Interviewer: The target is a copper chaperone from Burkholderiales: MTIGSEIHVKVRDLTGPQCVERLTQAIQKLDPSALVQFDLQQGFVDVVTTQPEKAVFMAIEEQGFHWRM

The starting antibody Fv, numbered sequentially along each chain, is: VH: EVQLVESGGGLVQPGGSLRLSCAASGFTFSSSEMNWVRQAPGKGLEWVGEIGRKSEGSTTHYAESVKGRFTISRDDSKNSLYLQMNSLKTEDTAVYYCARDPFYIPGYDDPSYDRNPWGQGTTVTVSS VL: DIVMTQTPLSLSVTPGQPASISCKSSQSFPPKYGGRFINWVLQKPGQSPQRLIYEASKRASGVPDRFSGSGSGTDFTLKISRVEAEDVGVYYCMQNLDDTTFGQGTKLEIK

Here is the predicted structure of the unmutated complex.
Amino acid sequence: MTIGSEIHVKVRDLTGPQCVERLTQAIQKLDPSALVQFDLQQGFVDVVTTQPEKAVFMAIEEQGFHWRM
Amino acid sequence: EVQLVESGGGLVQPGGSLRLSCAASGFTFSSSEMNWVRQAPGKGLEWVGEIGRKSEGSTTHYAESVKGRFTISRDDSKNSLYLQMNSLKTEDTAVYYCARDPFYIPGYDDPSYDRNPWGQGTTVTVSS
Amino acid sequence: DIVMTQTPLSLSVTPGQPASISCKSSQSFPPKYGGRFINWVLQKPGQSPQRLIYEASKRASGVPDRFSGSGSGTDFTLKISRVEAEDVGVYYCMQNLDDTTFGQGTKLEIK
């Protein structure tokens, strides 16, 4: 019974609108209803999704980004 | 069980080059972010740089003090981490440690992740 | 770069007495991310560094429960409830939001 969870992840080298678009599309391919928000100043990505955290981390890695929790 | 062993330190003149190695065992090396940290004589710890996991494309980041002069690389088939040091300066004199990612990352299934694998260090002396 | 400032830089403690070390960061670590990027490391005399605390408050494997970490935002604290002789060494706070930075270190000695 997972209704959805907030995932707060630090992503290095998160610069510019191309990065935002690529990550949003990758995460929404995994979960079309996911809410994705960015803090580009400190490099945080906040995701609300019913998918497991590991799936989100893998999606970020597939785009070539270094992440931390 | 988790071990990191640095080697390759020595005495070198300013402007010279040196290559350090770190042999890893007891954990899944290719899934680990790896770091180099140094300590000048009588001084505190200073981060040198990092290299990301294989799944992240092994991207590197460096302290400003070494950027452009030092290169971190890894060979996952040999469980080995490397630090190529070029254009060495006297202020690079230090004990150099390799360290596995010092931070816990939730969601990973590696039971050794909260352990503290720092190596024993290898000494680099840069002097005329 | 995020600057980590430790106080005190030196501490002399009678065995059995408590010790407290403060670490202040030049940037805030927002509460919703907690202490994820804050660690404490001990370097005993003649030894390599070892991790004591990760995620600001979690003890690393093998670390006695007399060690505790706390804090949020810009203020982080390491406490030792009862100092023992084997606790001597230099304690470093550190963060790795982006590039890693260490505090200056706090040398703990037995009085």

Designer: Every structure and binding effect here is a computed prediction, presumably a reasonable guess, but not a measurement.

Interviewer: The first round changes heavy-chain H:Arg53 to Leu and light-chain L:Arg36 to Thr. How is binding affected?

Designer: H:Arg53 forms a salt bridge with the target's Glu61 and hydrogen-bonds to its Trp67 backbone. L:Arg36 bonds to the target's His8 backbone and rests against its Met69. Predicted binding becomes far less favourable, with no reliable placement on the target. Losing either arginine's polar contacts could be responsible.

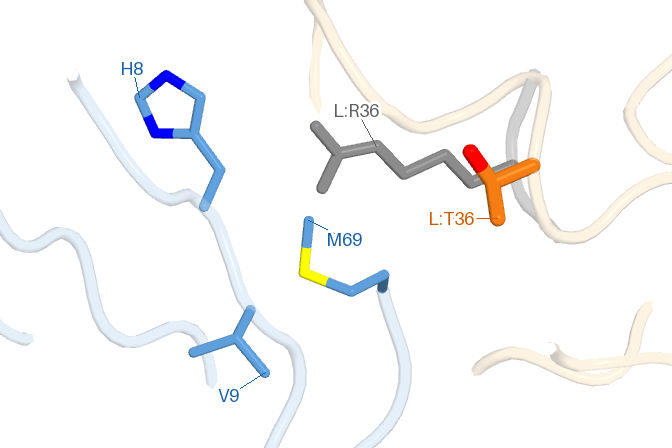
L:Arg36 to Thr, overlaid on the earlier pose near target His8 and Met69, with the old side chain gray, the new orange and target residues blue. Here and below, any dashes link polar atoms that lie close in one sampled model; the text counts only contacts that most of the models share.

Interviewer: Would H:Arg53 to Val with L:Tyr33 to Phe be worth keeping?

Designer: H:Arg53 pairs with target Glu61, while L:Tyr33 lies against target His8 and Phe44 and hydrogen-bonds to Asp46. No, modelled binding declines sharply, and the new contacts are uncertain. Both changes remove a group that engages a target carboxylate, which may explain it.

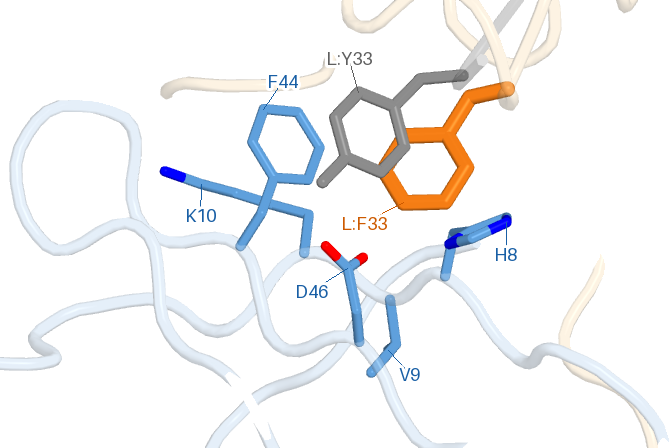
L:Tyr33 to Phe, overlaid on the earlier pose near target His8, Phe44 and Asp46.

Interviewer: Would a variant with H:Glu50 to Leu and L:Leu97 to Val beat the starting design?

Designer: H:Glu50 bridges target Arg12 and Arg68. L:Leu97 touches target Lys10 and Phe44, and its backbone bonds to Arg68. Probably not; it is predicted to fall short. The arrangement is unclear, but lost charge pairing or valine's shorter reach could matter.

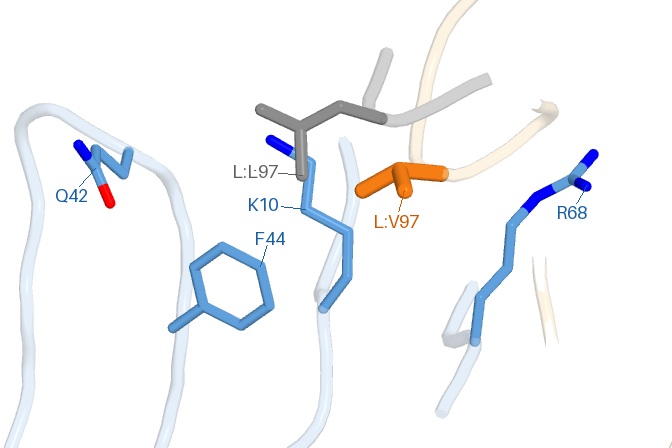
L:Leu97 to Val, with target Lys10, Phe44 and Arg68.

Interviewer: What do H:Ile105 to Leu and L:Leu97 to Met do to binding?

Designer: H:Ile105 sits against target Trp67, and L:Leu97 against target Lys10 and Phe44. Predicted binding is about the same, so the starting design stays. Both replacements preserve that packing, suggesting that similar hydrophobic side chains fit. H:Tyr108 gains contact with target Lys54, while the backbone bonds from L:97 to target Arg68 and L:Asp98 to target Arg12 disappear.

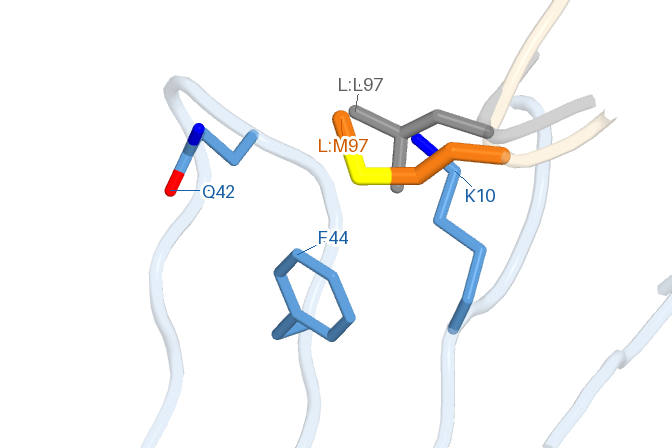
L:Leu97 to Met, with target Lys10, Gln42 and Phe44.

Interviewer: Are H:Glu33 to Ser and L:Arg36 to Tyr worth adopting?

Designer: H:Glu33 hydrogen-bonds to target His66 and pairs with Arg68; L:Arg36 contacts target His8 and Met69. No, computed binding declines, and no dependable pose emerges. Serine cannot replace the salt bridge, though the tyrosine may also contribute.

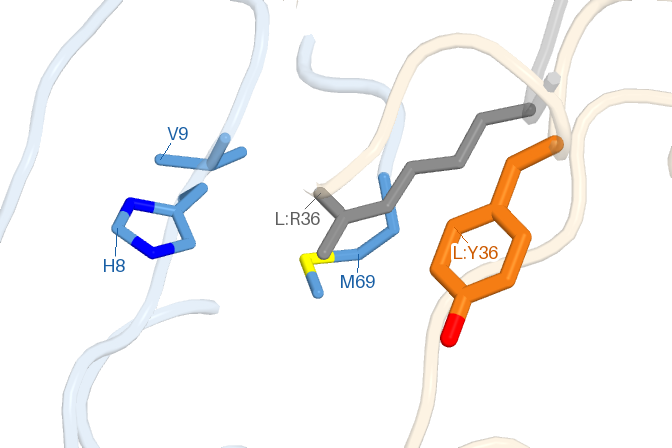
L:Arg36 to Tyr, overlaid on the earlier pose near target His8 and Met69.

Interviewer: Would H:Glu50 to Lys with H:Pro106 to Asp outperform the starting design?

Designer: H:Glu50 pairs with target Arg12 and Arg68, and H:Pro106 touches target Met69. Probably not; binding is expected to be weaker. Without a trustworthy structure, I can only infer that lysine repels those arginines, or that aspartate suits a nonpolar contact poorly.

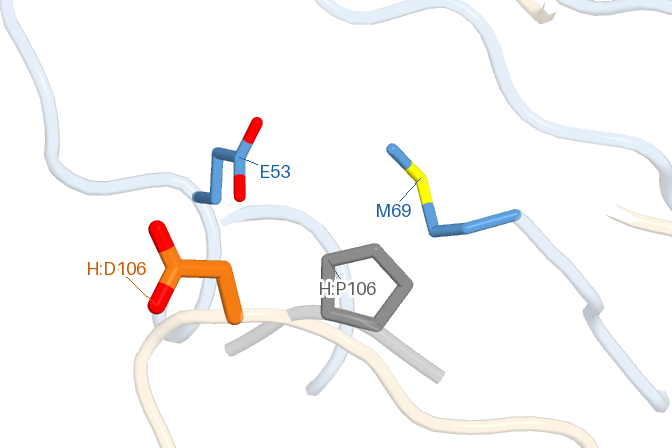
H:Pro106 to Asp, overlaid on the earlier pose near target Glu53 and Met69.

Interviewer: How does binding respond to H:Glu56 to Asn and H:Tyr108 to Asp?

Designer: H:Glu56 hydrogen-bonds to target His66 and the Trp67 backbone, but sits close to the like-charged Glu61. H:Tyr108 leans on target Trp67. Predicted binding becomes more favourable, making this the best design so far, and both changes carry forward.

H:Asn56 rests against target His66, H:Asp108 has no steady contact, and L:Phe37 loses touch with target Met69. Relieving the repulsion between glutamates plausibly outweighs the lost contacts, although neither change is tested alone.

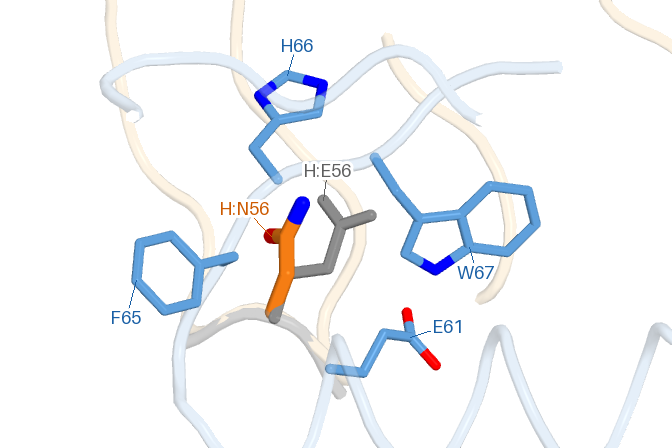
H:Glu56 to Asn, with target Glu61, His66 and Trp67.

Interviewer: Would you keep H:Arg53 to Glu with H:Asn56 to Trp?

Designer: H:Arg53 pairs with target Glu61, and H:Asn56 touches target His66. No, predicted binding drops steeply, leaving the pose unresolved. Glutamate would put a negative charge beside target Glu61 again, and tryptophan may be too bulky.

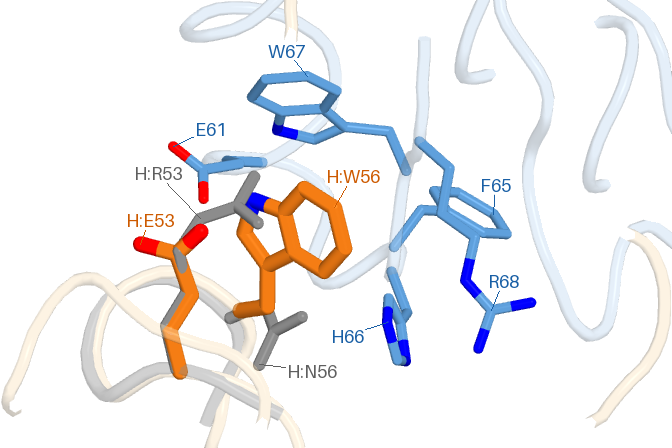
H:Arg53 to Glu and H:Asn56 to Trp, overlaid on the earlier pose near target Glu61 and His66.

Interviewer: Would H:Asn56 to Tyr with L:Asp99 to Gln beat the best design so far?

Designer: H:Asn56 contacts target His66, while L:Asp99 forms a salt bridge with target Arg12. Probably not; the prediction puts it far behind, with no settled placement. The ring might crowd the interface, and neutral glutamine gives up the charge pair.

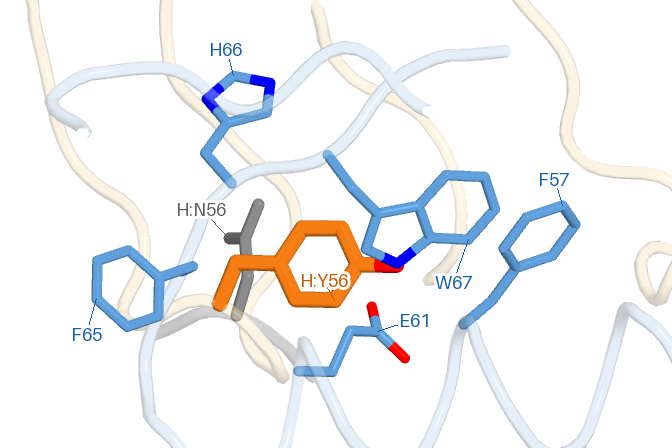
H:Asn56 to Tyr, overlaid on the earlier pose near target Glu61 and His66.

Interviewer: What happens to affinity with H:Arg53 to His and L:Asn96 to Asp?

Designer: H:Arg53 engages target Glu61, and the L:Asn96 backbone bonds to target Arg68. Predicted affinity goes down, and the contacts cannot be read reliably. Histidine is shorter than arginine and mostly neutral, so it may miss the salt bridge. The aspartate's share is unknown.

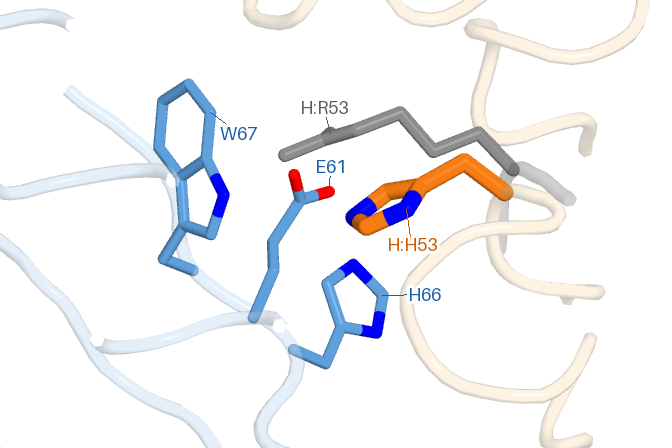
H:Arg53 to His, overlaid on the earlier pose near target Glu61, His66 and Trp67.

Interviewer: Would L:Lys32 to Thr and L:Leu97 to Asp be worth retaining?

Designer: L:Lys32 pairs with target Asp46, and L:Leu97 nestles against target Lys10 and Phe44. No, modelled binding is much worse, with no clear pose. Threonine forfeits a salt bridge, and aspartate probably fits badly against an aromatic ring, even with a lysine nearby.

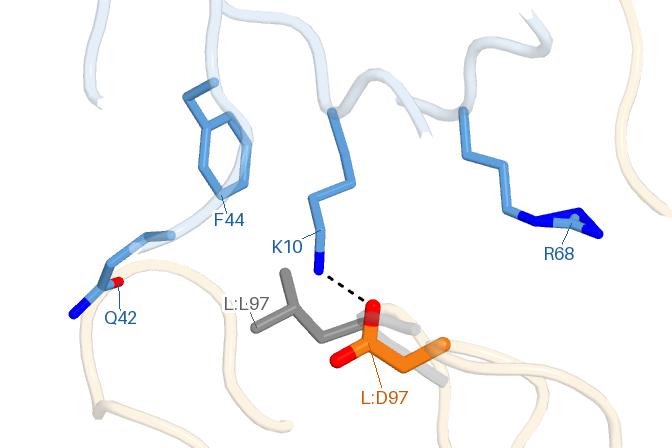
L:Leu97 to Asp, with target Lys10, Phe44 and Arg68.

Interviewer: If built, would H:Ile105 to Ser with L:Asp98 to His come out ahead?

Designer: H:Ile105 now has no steady contact. L:Asp98 forms salt bridges with target Lys10 and Arg12, and its backbone bonds to Arg12 and Arg68. Probably not; predicted binding is weaker, and the antibody sits differently. H:Ser105 touches target Trp67 and bonds to its backbone, while L:His98 only grazes target Pro52. Removing the acid may release the light-chain loop from the basic patch.

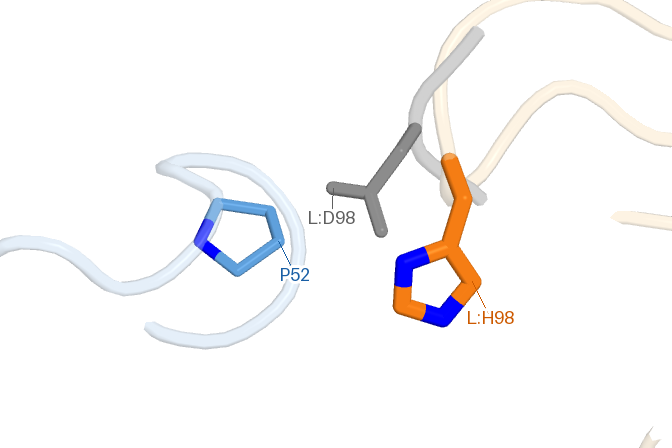
L:Asp98 to His near target Pro52, with the old binder overlaid on the new pose.

Interviewer: How do L:Arg36 to Met and L:Asp98 to Tyr affect binding?

Designer: L:Arg36 contacts target His8 and Met69, and L:Asp98 holds that basic patch. Computed binding becomes far less favourable. The geometry is uncertain, but a second decline on replacing L:Asp98 suggests its charge matters, with the lost arginine possibly adding to the cost.

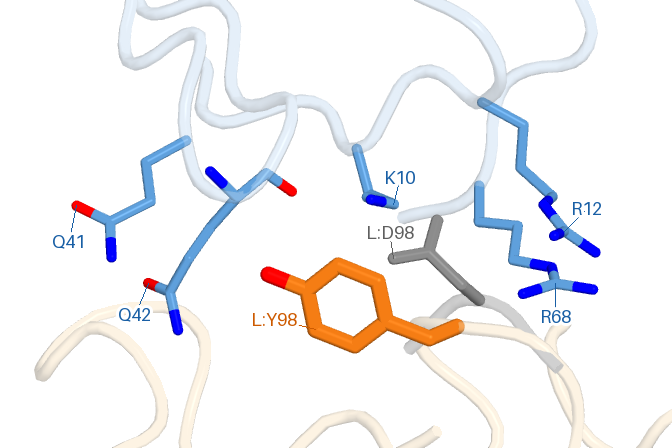
L:Asp98 to Tyr, overlaid on the earlier pose near target Lys10, Arg12 and Arg68.

Interviewer: Do H:Glu50 to Tyr and L:Leu97 to His earn a place?

Designer: H:Glu50 bridges target Arg12 and Arg68, and L:Leu97 meets target Lys10 and Phe44. No, expected binding falls a long way, and no convincing complex forms. Tyrosine lacks the negative charge, and histidine may be too polar for leucine's spot.

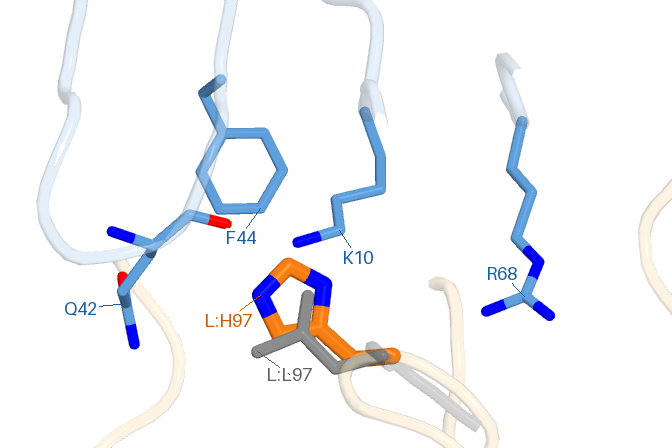
L:Leu97 to His, overlaid on the earlier pose near target Lys10 and Phe44.

Interviewer: Would L:Leu97 to Phe with L:Asp98 to His overtake the best design so far?

Designer: These neighbours supply packing against target Lys10 and Phe44, and salt bridges to target Lys10 and Arg12. Probably not; the variant is predicted to fall far short, its placement unclear. The earlier L:Asp98 replacements make that lost charge my main suspect.

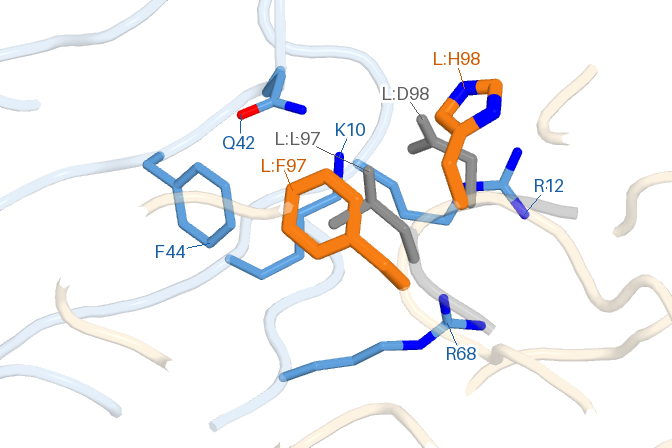
L:Leu97 to Phe and L:Asp98 to His, overlaid on the earlier pose near target Lys10, Arg12 and Phe44.

Interviewer: What is the effect of L:Asn96 to Tyr with L:Leu97 to Phe?

Designer: Both old residues bond to target Arg68 through their backbones, and the leucine touches target Lys10 and Phe44. Predicted affinity goes up, so both changes join the best design so far.

L:Tyr96 keeps its backbone bond and also lies against target Arg68, while L:Phe97 keeps leucine's packing partners. H:Glu50 gains a hydrogen bond to target His66, which H:Glu33 stops pressing against, and H:Asn56 bonds to the target backbone at Gly64 and Phe65. The larger rings may fill the interface better. Phenylalanine is evidently tolerated, which points to L:His98 as the previous round's problem.

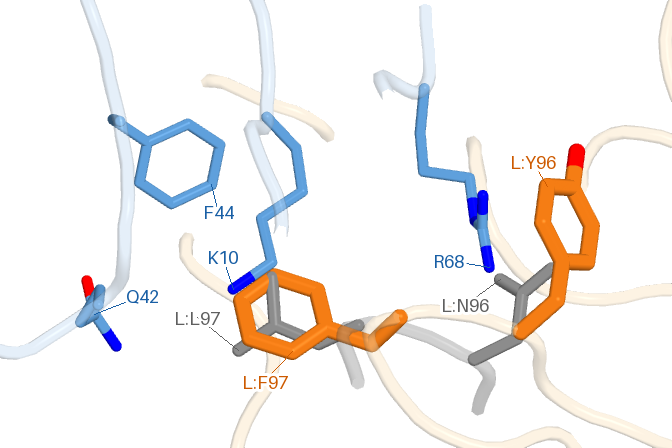
L:Asn96 to Tyr and L:Leu97 to Phe, with target Lys10, Phe44 and Arg68.

Interviewer: Would H:Glu50 to Tyr with L:Ser28 to Asn be worth keeping?

Designer: H:Glu50 now engages target Arg12, His66 and Arg68, whereas L:Ser28 just brushes target Gln42. No, predicted binding declines greatly, without a reliable pose. Every variant replacing H:Glu50 has lost ground, so I suspect that change more.

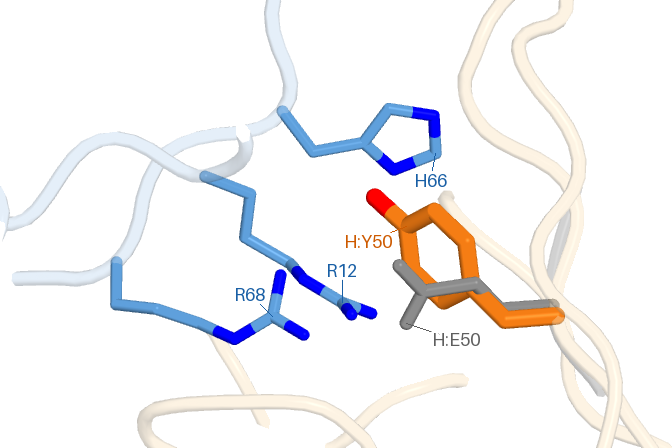
H:Glu50 to Tyr, overlaid on the earlier pose near target Arg12, His66 and Arg68.

Interviewer: Would L:Gly34 to Val with L:Tyr96 to Asn beat the best design so far?

Designer: L:Gly34 has no steady contact, and L:Tyr96 meets target Arg68 through packing and a backbone bond. Most likely, yes: predicted binding is far better, and both changes are kept.

L:Val34 makes no steady contact either, and the restored L:Asn96 keeps the backbone bond. H:Asp101 takes over a salt bridge to target Arg68 from H:Glu50, which also leaves target His66. H:Asn56 gains contacts with target Glu61 and Gly64. The changed residues' own contacts don't explain the gain; valine might stiffen its loop, but that is conjecture.

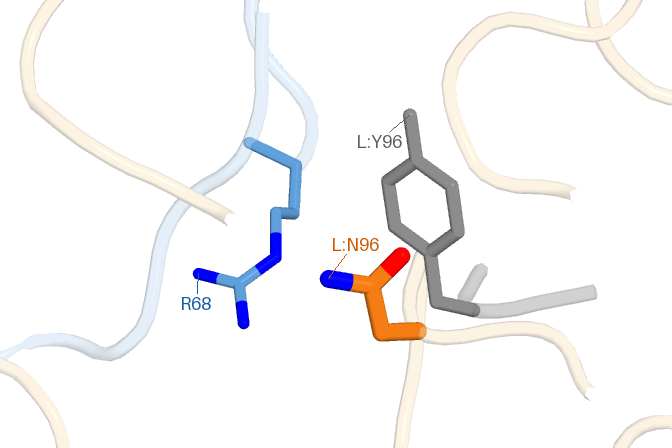
L:Tyr96 to Asn, with target Arg68.

Interviewer: Which design is best overall?

Designer: That last one, predicted to bind far better than the start. It carries H:Glu56 to Asn, H:Tyr108 to Asp, L:Gly34 to Val and L:Leu97 to Phe: VH: EVQLVESGGGLVQPGGSLRLSCAASGFTFSSSEMNWVRQAPGKGLEWVGEIGRKSNGSTTHYAESVKGRFTISRDDSKNSLYLQMNSLKTEDTAVYYCARDPFYIPGDDDPSYDRNPWGQGTTVTVSS VL: DIVMTQTPLSLSVTPGQPASISCKSSQSFPPKYVGRFINWVLQKPGQSPQRLIYEASKRASGVPDRFSGSGSGTDFTLKISRVEAEDVGVYYCMQNFDDTTFGQGTKLEIK

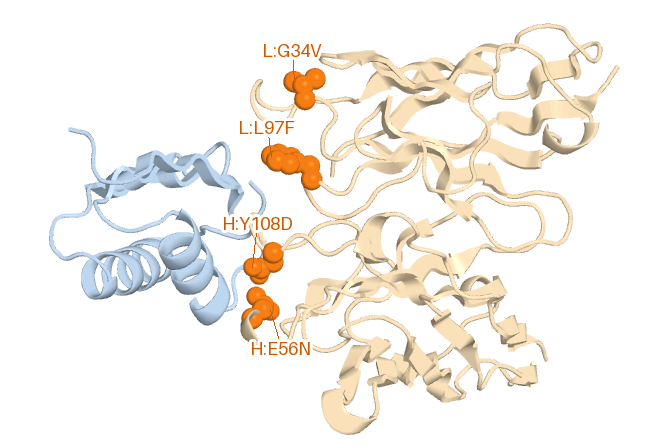
The final complex, target pale blue and binder pale orange, with side chains that differ from the start as orange spheres.

Interviewer: What does this target want from a binder?

Designer: The predictions favour acids facing its basic residues. In the final model, H:Glu50, L:Asp98 and L:Asp99 pair with target Arg12, H:Glu33 and H:Asp101 with target Arg68, and H:Asp108 with target Lys54. Around target Glu61, they favour positive H:Arg53 and a small, neutral hydrogen-bonding residue at H:56.

They also favour hydrophobic packing: H:Phe103, H:Ile105 and H:Pro106 cover target Trp67, and L:Tyr33 meets target His8 and Met69. Beside target Lys10, L:97 accepts leucine, methionine or phenylalanine. L:Val34 with L:Asn96 is favoured for less obvious reasons.

Because the changes come in pairs, individual preferences remain inferences. Still, the predictions argue against removing the salt bridges, putting like charges together, placing large rings at H:56, or making L:97 polar.